Interviewer: How does a binder grip a surface rich in glycines and acidic side chains, with only scattered hydrophobic groups? That is the problem at this site on a cadherin domain-containing protein from a Fimbriimonadaceae bacterium.

The target: MKTWQVIAAASAVYLGGCAGFAAYVPDGNTNTGGTPLQCAAITLSTNTNPQAPQGSDTEEVLQITNGQVNTLHGRSPGDAVVTLSITGLPNGLGFTFADGETQPTRTVPLNSTWNEDIHYLPDGTIQPGDYQVTIRAQEQGCPAVTQNVTVSVIGGG

The starting nanobody, numbered sequentially: EVQLLESGGGLVQPGGSLRLSCAASGRTSGIFVMGWFRQAPGKGREFVATIIWSVGRPYYGDSVKGRFTISRDNSKNTAYLQMNSLRAEDTAVYYCAALDNQHLSVRDPGNMDYWGQGTQVTVSS

Designer: All structures here are modeled, so every effect on binding is a prediction rather than a measurement.

Interviewer: The opening replacement is V106I, in CDR3.

Designer: Val106 rests against target Gly100, and their backbones hydrogen-bond. Isoleucine is expected to reduce affinity sharply. No reliable pose emerges, perhaps because the extra carbon crowds that close approach.

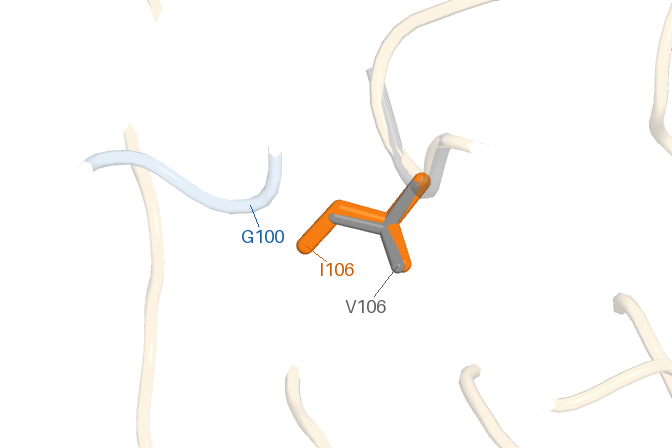
V106I beside target Gly100, with the old side chain gray, the new one orange and the target blue. Throughout, dashed lines are the polar contacts of just the one model drawn; some don't hold up in repeat predictions, and the text doesn't count them.

Interviewer: What about V55I, R57L and H103R together?

Designer: Val55 touches target Gly55, Ser56 and Asp57. Arg57 salt-bridges to target Asp57 and hydrogen-bonds to His119, while His103 meets target Leu89, Pro90 and Leu93. The trio comes out far behind in the prediction. It has no convincing placement, and blame cannot be apportioned.

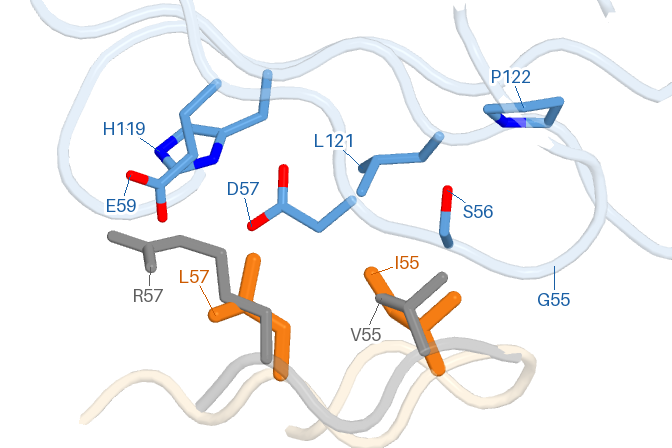
V55I and R57L near target Gly55, Asp57 and His119.

Interviewer: And V55D?

Designer: Val55, in CDR2, borders the target's Gly55 to Asp57 loop. Aspartate is predicted to be strongly deleterious. The docking becomes uncertain, possibly through repulsion from target Asp57.

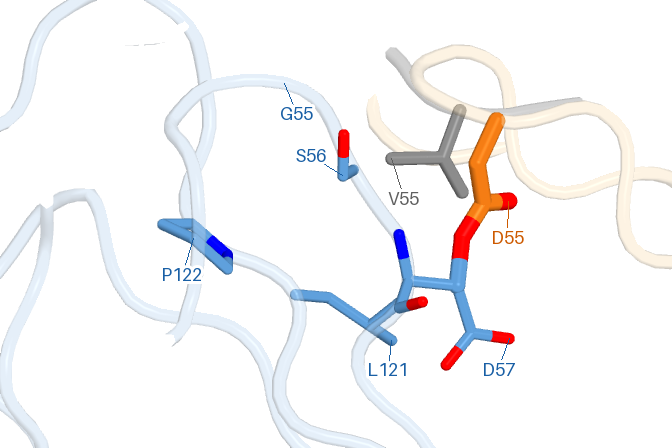
V55D beside target Gly55, Ser56 and Asp57.

Interviewer: What does S29D do in CDR1?

Designer: Ser29 has no lasting target contact. The replacement is predicted to be neutral. Aspartate finds no partner either, which probably explains it. The starting design remains the parent sequence.

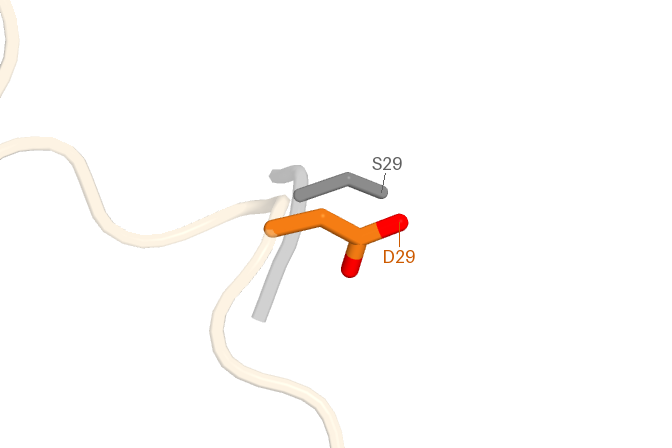
S29D, with no target residue close enough to draw.

Interviewer: The next round combines Y59P, V106Y and R107A.

Designer: Tyr59 hydrogen-bonds to target Thr96, and all three residues touch the target's Asp99 to Glu101 loop. Affinity is expected to be greatly reduced. No dependable complex forms, plausibly because several supports for that loop change at once.

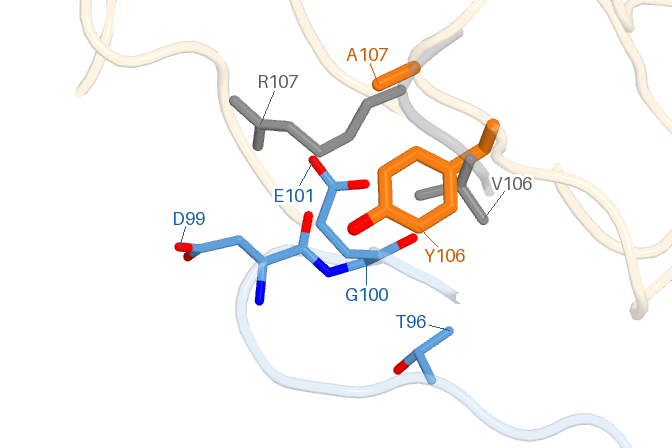
V106Y and R107A laid onto the earlier pose, near target Asp99, Gly100 and Glu101.

Interviewer: How does R57Q fare alone?

Designer: Arg57 engages target Asp57 and His119. In the prediction, glutamine comes out far behind. With no settled pose despite a polar substitute, arginine's charge or reach appears important.

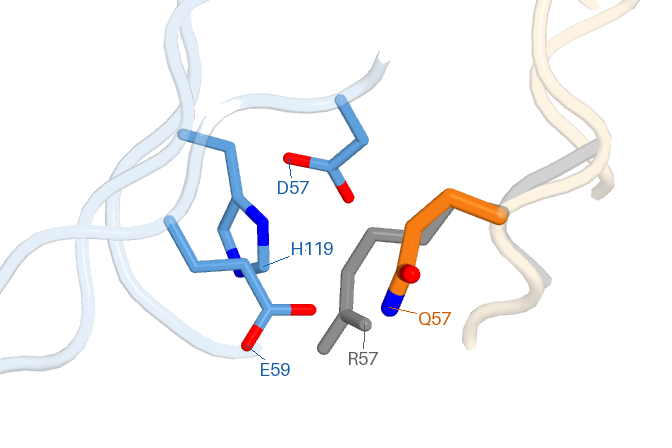
R57Q near target Asp57, Glu59 and His119.

Interviewer: And V55A?

Designer: Valine lies against target Gly55, Ser56 and Asp57. Alanine is expected to enhance affinity greatly, and it enters the parent sequence. It still touches target Ser56 and Asp57, so trimming the branch may relieve crowding.

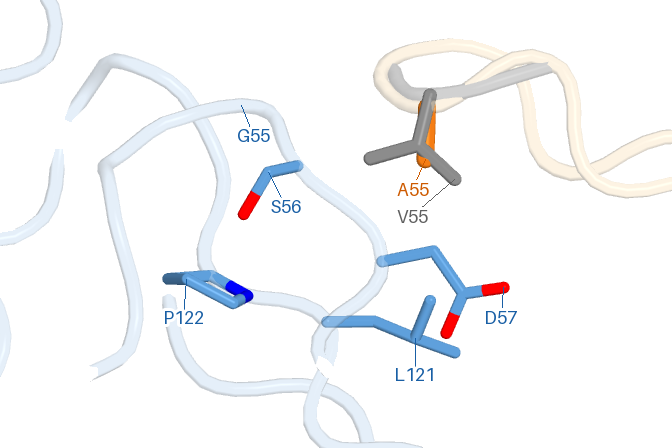
V55A beside target Gly55, Ser56 and Asp57.

Interviewer: What happens with F32Y, R57Q and Y59W?

Designer: Phe32 contacts target Leu121, Arg57 pairs with target Asp57, and Tyr59 meets target Thr96, Asp99 and Gly100. The set is predicted to be highly deleterious. Its placement is unresolved. R57Q could suffice, given its earlier result, so the others cannot be judged.

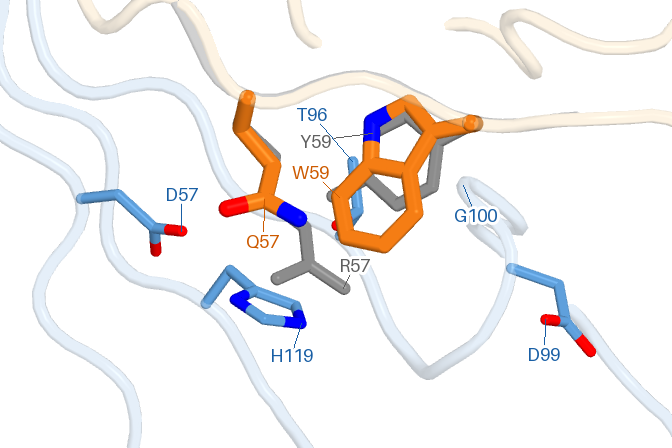
Y59W and R57Q laid onto the earlier pose, near target Asp57, Thr96 and His119.

Interviewer: What about Q102M, H103W and L104T?

Designer: Gln102 hydrogen-bonds to target Gly92 and Asp123, and His103 to the backbone of target Pro90 and Leu93. Leu104 only grazes target Thr102. This variant comes out far behind in the prediction, with no trustworthy pose. Lost polar groups or added bulk could be responsible.

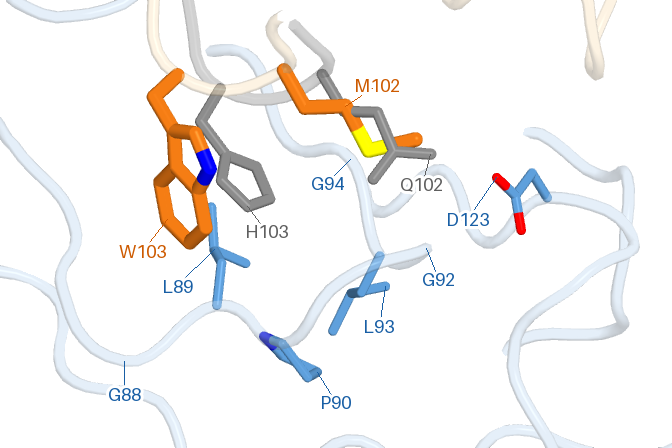
Q102M and H103W near target Leu89, Pro90, Gly92 and Asp123.

Interviewer: Next is S54F.

Designer: Ser54 touches only target Asp123. Phenylalanine is predicted to be beneficial and joins the parent sequence. It spreads across target Gly55, Leu121, Pro122 and Asp123, probably burying nonpolar surface beyond serine's reach. Binder Gln102 also gains a hydrogen bond to the backbone of target Leu93.

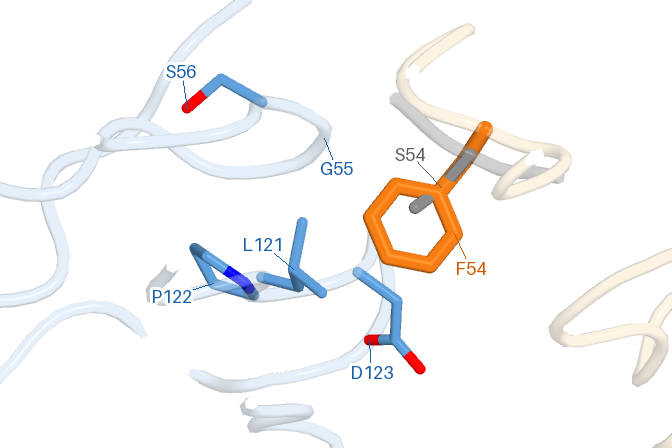
S54F with target Gly55, Leu121, Pro122 and Asp123.

Interviewer: And V33A, Y59H and L104V?

Designer: Val33 lacks a steady contact, Tyr59 bonds to target Thr96 and touches Asp99 and Gly100, and Leu104 brushes target Thr102. The combination comes out ahead in the prediction, so all three are carried forward. His59 keeps target Asp99 and Gly100 but loses Thr96, while Ala33 stays clear and Val104 remains marginal. Binder Gln102 trades its bond to target Leu93 for backbone pairing with Phe95, and binder Ala55 leaves target Ser56. That pairing may help, but no replacement can be credited individually.

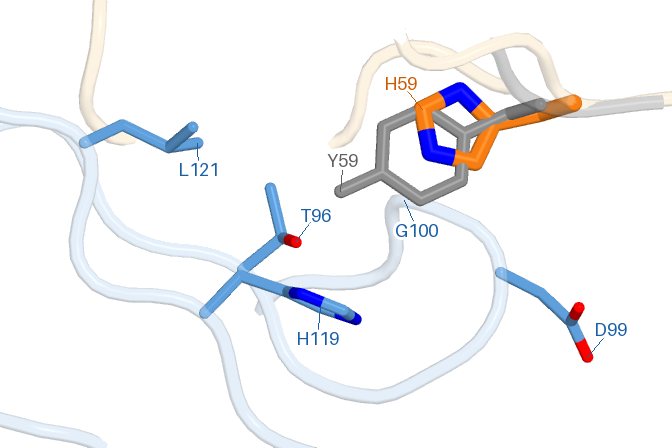
Y59H near target Thr96, Asp99 and Gly100.

Interviewer: What does V106T do?

Designer: Val106 still pairs with the backbone of target Gly100. Threonine, though similar in shape, is expected to reduce affinity substantially. It only skims that glycine, and backbone bonds vanish from binder Gln102 to target Phe95 and from binder Ser105 to target Thr102. Alongside isoleucine's result, this suggests that both valine's size and its nonpolar character help seat CDR3.

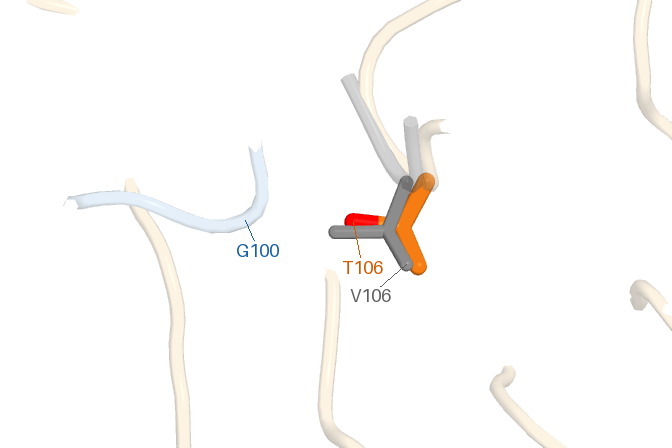
V106T beside target Gly100.

Interviewer: How about A55H?

Designer: Ala55 now scarcely reaches target Asp57 and Leu121. Histidine is predicted to be severely deleterious. It presses against both and hydrogen-bonds to the backbone of target Ser56 and Pro122, but binder Phe54 loses target Leu121, Pro122 and Asp123. The larger residue seems to gain its contacts by displacing a more valuable neighbor.

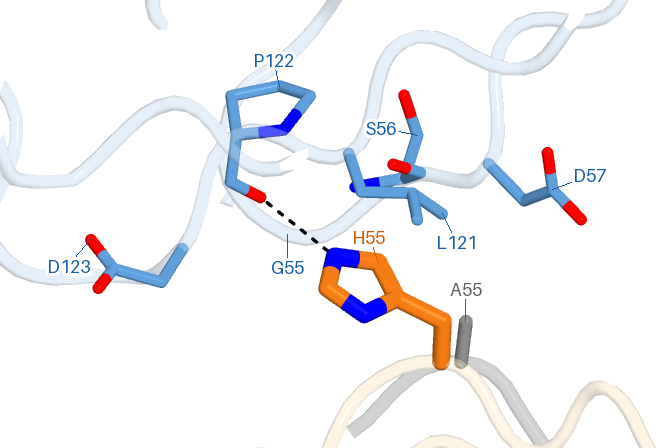
A55H among target Ser56, Asp57, Leu121 and Pro122.

Interviewer: Another round brings F32I, R57I and V106H.

Designer: The original residues meet the target at Leu121, Asp57 with His119, and Gly100, respectively. The prediction puts this variant far behind. No credible docking appears, consistent with the sensitivity of binder positions 57 and 106, though the effects are inseparable.

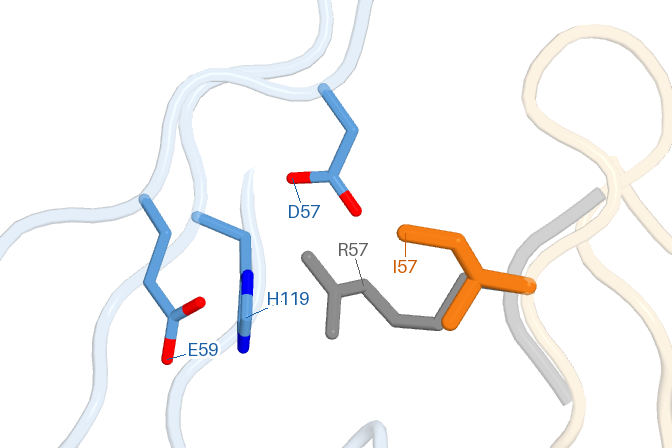
R57I laid onto the earlier pose, near target Asp57, Glu59 and His119.

Interviewer: And H103F?

Designer: His103 leans on target Leu89 and hydrogen-bonds to the backbone of Pro90 and Leu93. Phenylalanine is expected to reduce affinity sharply. It contacts target Leu89 and Pro90 without those bonds, and binder Gln102 bonds to target Pro90 while losing Phe95 and Asp123. Histidine's ring nitrogens apparently supply something packing cannot.

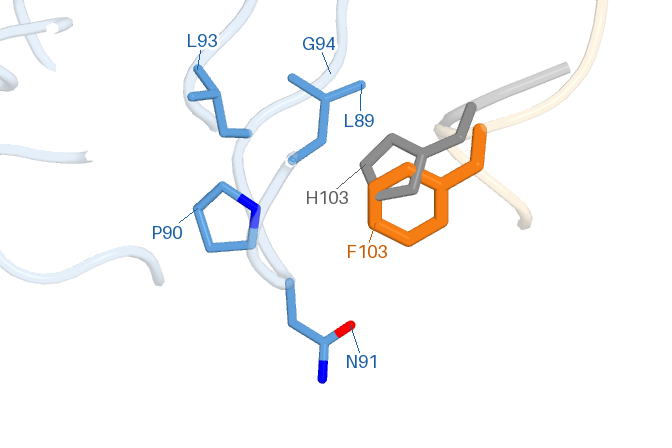
H103F near target Leu89, Pro90 and Leu93.

Interviewer: What of I52V, R57I and V104T?

Designer: Ile52 rests on target Leu121, Arg57 holds target Asp57 and His119, and Val104 grazes target Thr102. Together the replacements are predicted to be strongly deleterious. The pose is undetermined. Losing the salt bridge is a likely cause, though it is not isolated here.

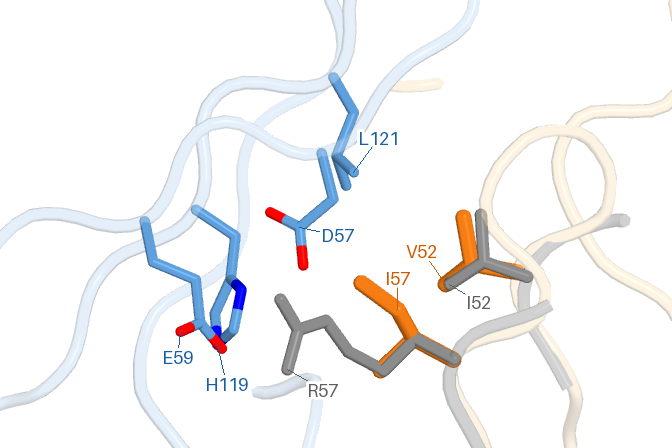
R57I and I52V near target Asp57, His119 and Leu121.

Interviewer: Which design is best overall?

Designer: The one carrying V33A, S54F, V55A, Y59H and L104V. It comes out far ahead of the start in the prediction, with a confidently modeled interface.

Its sequence: EVQLLESGGGLVQPGGSLRLSCAASGRTSGIFAMGWFRQAPGKGREFVATIIWFAGRPHYGDSVKGRFTISRDNSKNTAYLQMNSLRAEDTAVYYCAALDNQHVSVRDPGNMDYWGQGTQVTVSS

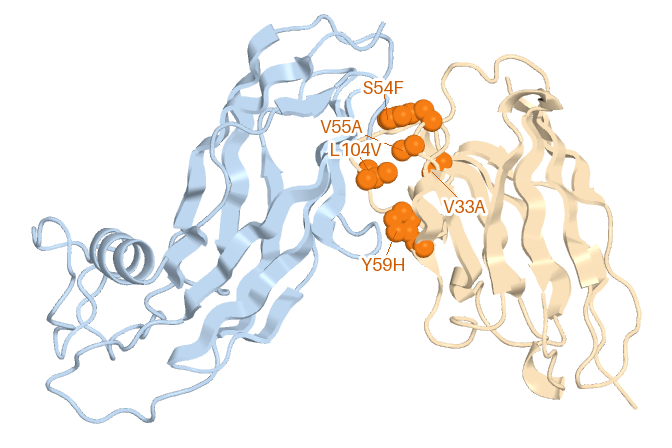
The final complex, target pale blue and binder pale orange, with side chains that differ from the start as orange spheres.

Interviewer: So what does this target want from a binder?

Designer: In CDR2, the predictions favor an aromatic Phe54 over target Leu121 and Pro122, a small Ala55 beside it, and a long, positive Arg57 facing target Asp57. Binder Phe32 and Ile52 also cover target Leu121, and binder His59 and Arg107 line the target's Asp99 loop, though none of those four positions is varied alone.

In CDR3, they favor hydrogen bonds to the target's backbone, through the polar Gln102 and His103 and the main chain of Ser105 and a compact, nonpolar Val106. They disfavor bulk or negative charge at binder position 55, an uncharged residue at 57, a nonpolar ring at 103, and larger or more polar side chains at 106.